How can a protein grip a surface where acidic side chains crowd together with histidines and aromatic rings? Polar groups give up water when they are covered, so a binder must offer suitable partners in exchange. Here that surface belongs to a polysaccharide deacetylase family protein from Actinomycetes, possibly a single domain of it, and the binder is a nanobody.

Target sequence: MVTGTLSSGSEPEPMGATDQQASDGGGTNEVIHQVDTDDRVIFVTIDDGHYPSPRALDLVREHQMPVSLFLNAEPVRLHASYFEEYVALGNRVHSHTMNHPDLRQLAPAGQEEEICGMVEMLQENFDPSAIGSLLRAPYGASDASTAEAAAACDITTVVHWSGTAEDGHVSLAHGDELLPGDIILTHFTDDLPANLEQIQRMADEAGLTIARLEDYL

Starting nanobody: ELQLVESGGGLVQAGGSLTVSCAASGSISSIYIMGWSRQAPGKERELVAEISIYGIINYADTVKGRFTISRDNAKNTLYLQMNSLKPEDTAMYYCAALTHDDLPPDKYDYWGQGTQVTVSG

A model of the two together, with the target as the first chain:
Amino acid sequence: MVTGTLSSGSEPEPMGATDQQASDGGGTNEVIHQVDTDDRVIFVTIDDGHYPSPRALDLVREHQMPVSLFLNAEPVRLHASYFEEYVALGNRVHSHTMNHPDLRQLAPAGQEEEICGMVEMLQENFDPSAIGSLLRAPYGASDASTAEAAAACDITTVVHWSGTAEDGHVSLAHGDELLPGDIILTHFTDDLPANLEQIQRMADEAGLTIARLEDYL
Amino acid sequence: ELQLVESGGGLVQAGGSLTVSCAASGSISSIYIMGWSRQAPGKERELVAEISIYGIINYADTVKGRFTISRDNAKNTLYLQMNSLKPEDTAMYYCAALTHDDLPPDKYDYWGQGTQVTVSG
């Protein structure tokens, strides 16, 4: 019985200050793969920003779908007005580092530059109320220096995922069906509209609601 | 689906230079990392160099200072300029691409068929 219980696919637990039952460790960033909640909800997160699909934005608007955006610097510089449309719907933007490096290959100062630099880029382009305090590490690749760097940048949570949506297909780390608290990763790519539609369809079939991640963290 | 086609391999004398290239084609909107790996007869394939969509570069220690990787994102073309070539650089050179942000960087999901580089002398 290990809980993972509170959560699903990841796990083990050692010790120290890690894991997952107790949520927030004030000032220490934990990495989460799903949200531990009794509510029947899942979460949609969208990375990078490379392909600003008008149809994806229309779907988010039509479904009133809460999404959380994890953006890199160049997409924001090139397409800030597109992301403002998501912000206008109540969605928040978060750091996905400036240049999408494997953070584990950078010295701690380099990790801070990538993480904090992206926060600053967001502050330069979006209203302060739209800027969140979450980080998603490129490639899902982080280490202990990442937690320290994130904390130095006022990041409160490092967010990974428990499922992905690509090519209109959802893959889950823990099985074949969505579970409450699942965090679904997808990307600003040309297949994003199909991915959003599939996530919504699967949530409807499972009796789950897509909720706002920031309300649960 | 993404296809990777290498070209530019050949025979070159030790101390010489050669550029290999890799053209990526197909229906794919993002290629997060492109890279070159090589395999000499009887040895395991090894990473030579890789470059991300935003220009983050990593080189194997054995080629650092002699090889230069670059990519043209508009053309989805990857280049490897090889200078000061040594007989030990003789290998089949493979282009590889990572198209997913949810995989470790050392797990390329597309590979080309390779181009042979032979350094004599």

All structures and binding outcomes here are computed predictions, not measurements. Each mutant is compared with the baseline, the best design so far. Residues are numbered sequentially along each chain, without an antibody numbering scheme, and substitutions are always in the binder.

## Mutant 1: I33V + P104I

What happens when I33V shortens a CDR1 side chain and P104I removes a CDR3 proline? The starting design has no reliable placement on the target, so neither original residue has known partners.

The pair is expected to hurt. The mutant cannot be placed reliably either, so contacts offer no explanation.

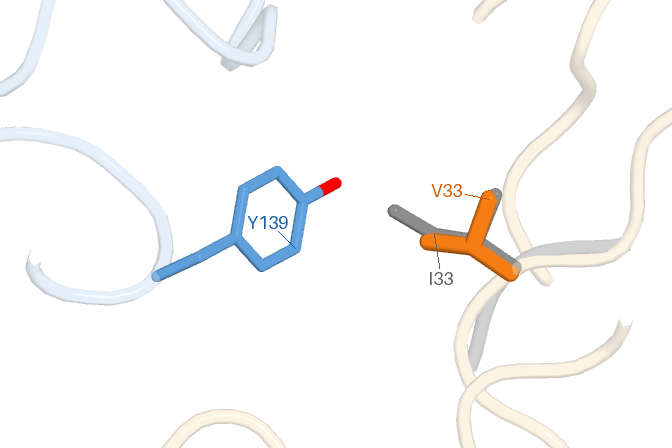
I33V near target Y139, with the old binder laid onto the new pose, the old side chain gray, the new one orange and the target's residues blue. The close-ups each come from a single predicted structure, whose polar contacts are dashed; the discussion ignores those that don't recur across predictions.

## Mutant 2: Y54L + P104H

How does the design fare with Y54L in CDR2 and P104H in CDR3, two positions whose contacts are undefined?

This combination is also expected to hurt. The binding mode stays unresolved, and neither substitution can be singled out.

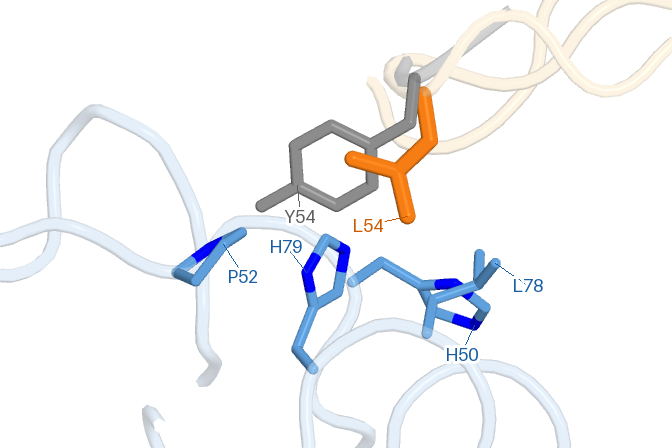
Y54L with target H50, P52, L78 and H79, the old binder overlaid on the new pose.

## Mutant 3: Y32N + D102N

What if asparagine replaces both a CDR1 ring and a CDR3 acid, neither with established partners?

Y32N + D102N is expected to hurt. No dependable pose emerges to show why, and the starting design remains the baseline.

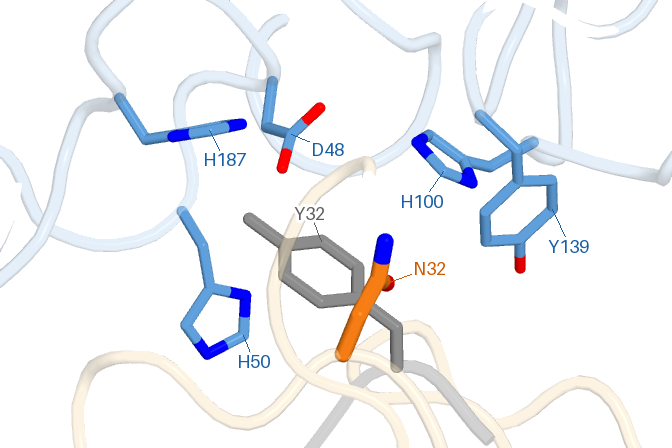
Y32N with target D48, H50, H100, Y139 and H187.

## Mutant 4: S30R

Binder S30, in CDR1, has no contacts that can be assigned. What does a long, positive side chain do here?

S30R is expected to help, and it enters the baseline. The nanobody now takes a defined pose, with R30 forming salt bridges to target E166, D167, D190 and D191 and resting against T189. Arginine spreads its charge over a broad tip, which probably suits this cluster of carboxylates.

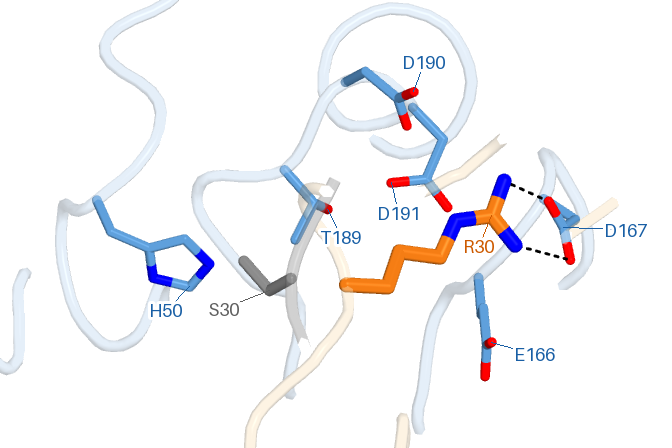
S30R with target H50, E166, D167, T189, D190 and D191.

## Mutant 5: Y54F

In the new baseline, binder Y54 hydrogen-bonds to target N72 and lies against N72, E74, P75, N99 and H100. What follows when Y54F removes its hydroxyl?

The change is expected to hurt, and the pose becomes uncertain. The hydroxyl's bond may be one part of what seats the ring in this largely polar patch.

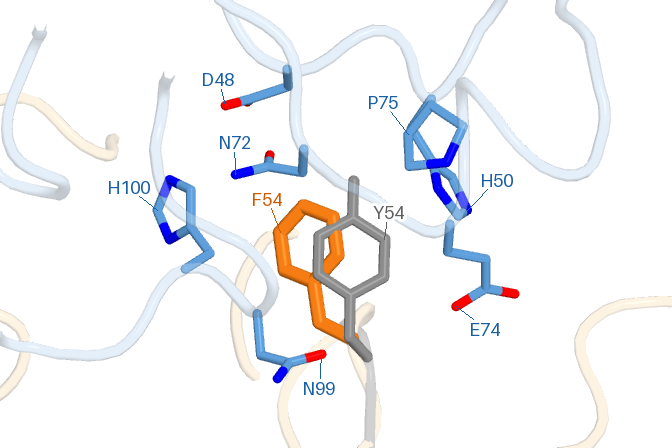
Y54F with target N72, E74, P75, N99 and H100.

## Mutant 6: S27T

Binder S27, in CDR1, only grazes target D190. How does the extra methyl group of S27T affect the design?

It is expected to make little difference, so the baseline keeps serine. T27 grazes the same residue, suggesting a peripheral position. As the pose shifts, binder R30 gains packing with target D191, while binder S29 loses a hydrogen bond to target D190.

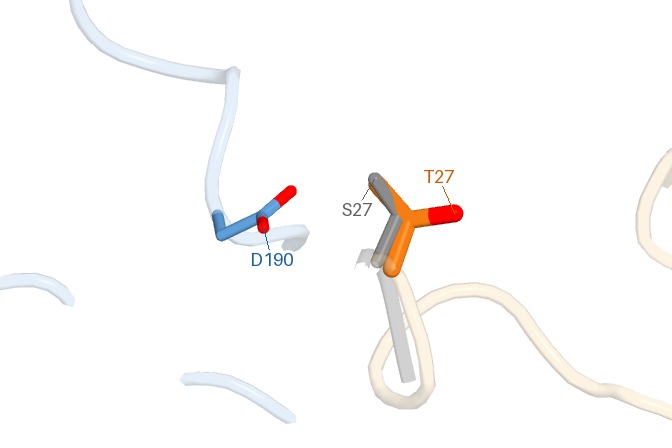
S27T beside target D190.

## Mutant 7: L98R

Binder L98, in CDR3, rests against target Y139. What comes of introducing a positive charge with L98R?

This is expected to hurt badly. The nanobody no longer has a trustworthy placement, perhaps because a long, charged side chain is hard to accommodate where compact, nonpolar leucine meets the ring.

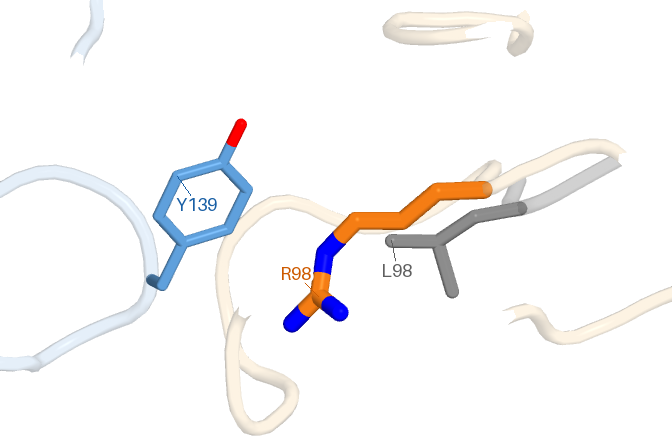
L98R beside target Y139.

## Mutant 8: L103G + K107E

In CDR3, binder L103 brushes target Y139, and binder K107 has no lasting partner. What if L103G removes one side chain while K107E reverses the other's charge?

Together they are expected to help greatly, and both are carried forward. G103 makes a backbone-to-backbone hydrogen bond with target Y139, replacing one from binder D101, while E107 makes no steady contact. The shifted pose adds packing between binder R30 and target D191, but breaks binder Y32's hydrogen bond to target H187 and brings binder D102 near the like charge of target E166.

Glycine's flexibility may let the loop settle more comfortably, although this comparison cannot divide the credit.

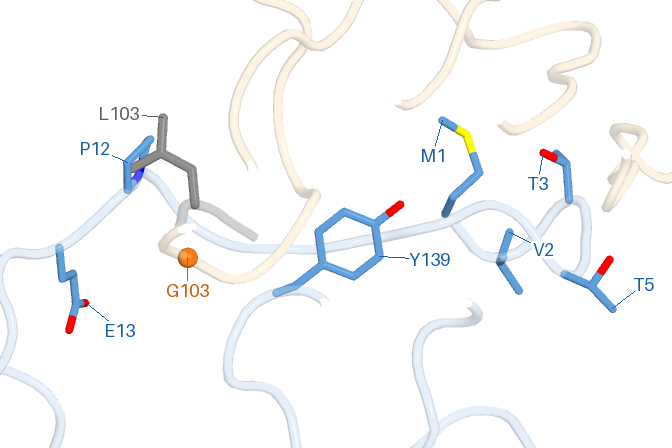
L103G with target Y139 and N-terminal residues including V2, T3 and P12.

## Mutant 9: R30D + D106E

Binder R30 now pairs with target D167, D190 and D191 and leans on T189, whereas binder D106 has no regular contact. How does R30D + D106E compare?

It is expected to hurt. D30 hydrogen-bonds to target H50 but sits near the negative D48, and E106 finds no partner. The pose moves, and binder S29 loses its hold on target Y51 and D190. The lost salt bridges are a likely cause, though D106E is not tested alone.

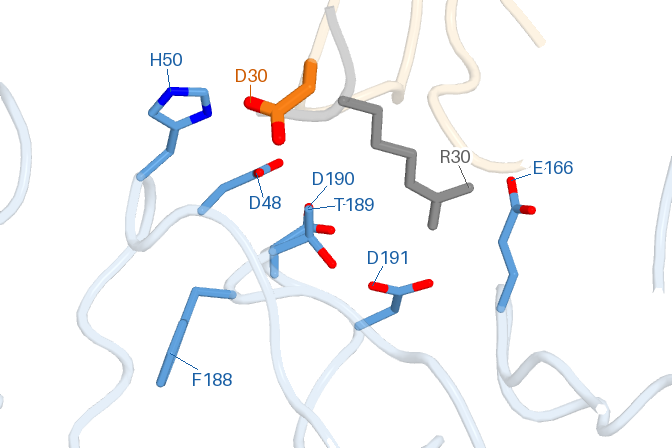
R30D with target D48, H50, E166, T189, D190 and D191.

## Mutant 10: R30S + E107K

Binder R30 engages the acidic cluster, while binder E107 has no steady target contact. What happens when R30S + E107K restores both starting residues?

The reversal is expected to hurt severely, and no clear pose survives. Only L103G now separates this mutant from the start, so glycine alone appears insufficient to position the nanobody. Either reversion, or both, could account for the drop.

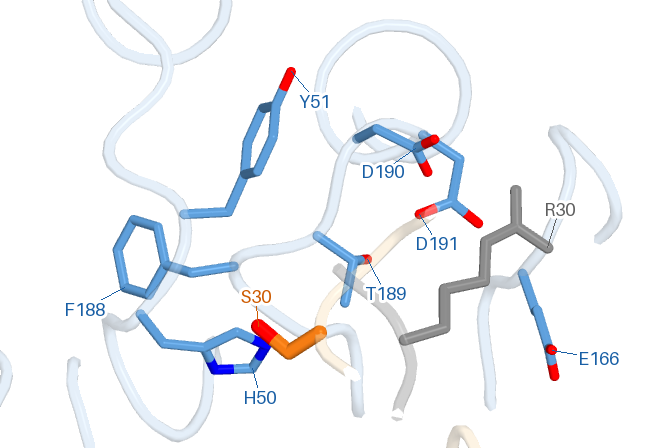
R30S with target H50, Y51, E166, T189, D190 and D191, the mutant laid onto the earlier design's pose.

## Mutant 11: R30A + G103T

What do R30A and G103T do to a baseline whose arginine meets the target's acids and whose glycine bonds to the backbone of target Y139?

They are expected to hurt. A30 only skims target T189, and T103 only skims target Y139. CDR3 gains some packing in the altered pose, but binder S29 again lets go of target Y51 and D190. Losing either the salt bridges or the backbone bond could explain the result.

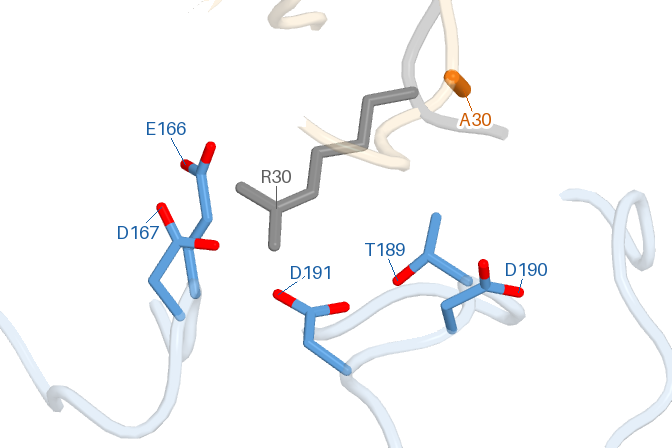
R30A with target E166, D167, T189, D190 and D191.

## Mutant 12: Y54D

Binder Y54 spans the target patch from N72, E74 and P75 to N99 and H100. How does a small acid fare in its place?

Y54D is expected to hurt. Aspartate hydrogen-bonds to target H50 and touches N99, but gives up most of the ring's packing and sits near the negative E74. Reduced coverage and repulsion probably both contribute.

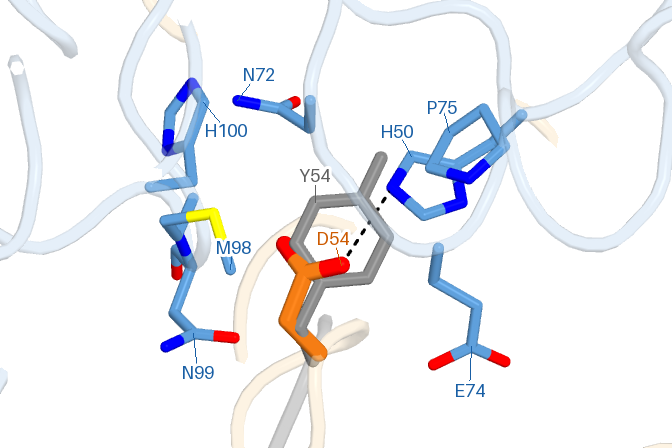
Y54D with target H50, N72, E74, P75, N99 and H100.

## Mutant 13: D102T + Y108F

Binder D102 lies against target W161 and T164, close to E166, and binder Y108 has no consistent partner. What is the effect of D102T + Y108F?

This pair is expected to help, and both join the baseline. T102 keeps the contact with target W161, and F108 lightly touches target V2. Neutral threonine plausibly relieves repulsion from target E166, though a contribution from Y108F cannot be excluded.

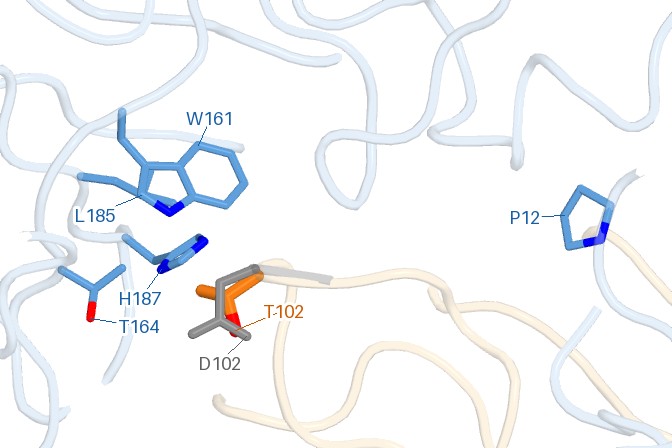
D102T with target P12, W161, T164, L185 and H187.

## Mutant 14: R30G + Y54N

In this baseline, binder R30 bridges to target D167 and D191, and binder Y54 still covers the patch around target N72. What if R30G + Y54N shrinks both?

Doing so is expected to hurt. G30 scarcely reaches target T189, while N54 hydrogen-bonds to target H50 and the backbone of N99. Binder S29 and Y32 lose contacts with target H50. The new bonds apparently fail to repay the lost salt bridges and ring packing.

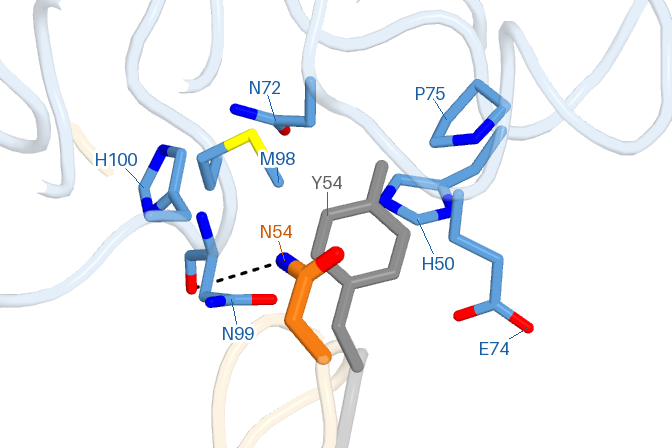
Y54N with target H50, N72, E74, P75, N99 and H100.

## Mutant 15: Y54W

Binder Y54 combines a hydrogen bond to target N72 with packing that extends to E74 and P75. What does the larger ring of Y54W bring?

It is expected to hurt a great deal. Tryptophan still bonds to target N72 and lies against H50, N99 and H100, but no longer meets E74 or P75. Binder S29 and Y32 lose contacts with target H50, and binder D101 trades a hydrogen bond to target H96 for one to H187. The N72 bond thus seems insufficient without tyrosine's shape, though the contacts do not fully explain so large a penalty.

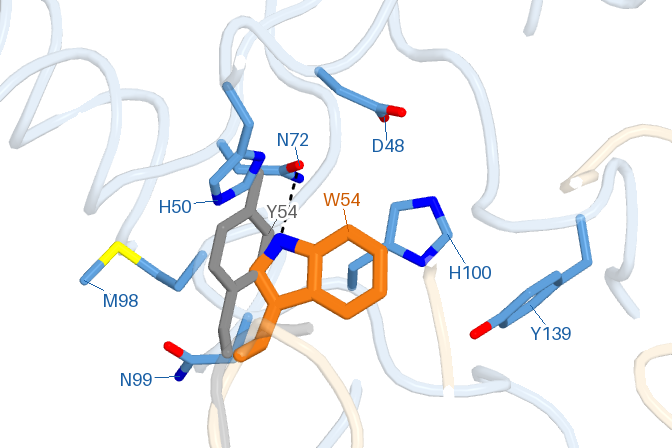
Y54W with target D48, H50, N72, N99, H100 and Y139.

## What the predictions favor

The best design is mutant 13, carrying S30R + D102T + L103G + K107E + Y108F. Its interface is confidently modelled, and it is predicted to bind far better than the start.

Final nanobody: ELQLVESGGGLVQAGGSLTVSCAASGSISRIYIMGWSRQAPGKERELVAEISIYGIINYADTVKGRFTISRDNAKNTLYLQMNSLKPEDTAMYYCAALTHDTGPPDEFDYWGQGTQVTVSG

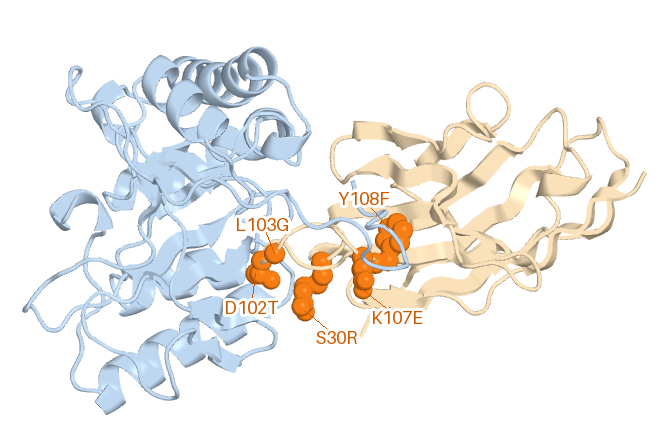
The whole final complex, with the target pale blue, the binder pale orange and side chains that differ from the start as orange spheres.

In CDR1, the predictions favor arginine at binder position 30, facing target D167 and D191. Nearby, binder S29 hydrogen-bonds to target H50 and D190, and binder Y32 to target D48. In CDR2, they favor tyrosine at 54, apparently for both its shape and its hydroxyl.

In CDR3, they favor leucine over arginine at 98, along with the binder pairs G103 with E107 and T102 with F108. Glycine's backbone bond to target Y139 and a neutral side chain against target W161 are plausible reasons, but each gain belongs to a pair. Acids are not excluded, since binder D101 hydrogen-bonds to target H96 and H100 despite nearby negative charge.

The changes to avoid, on these predictions, are giving up arginine at 30, putting a positive charge at 98, and replacing the tyrosine at 54 with a smaller side chain, a bare phenyl ring or a bulkier ring.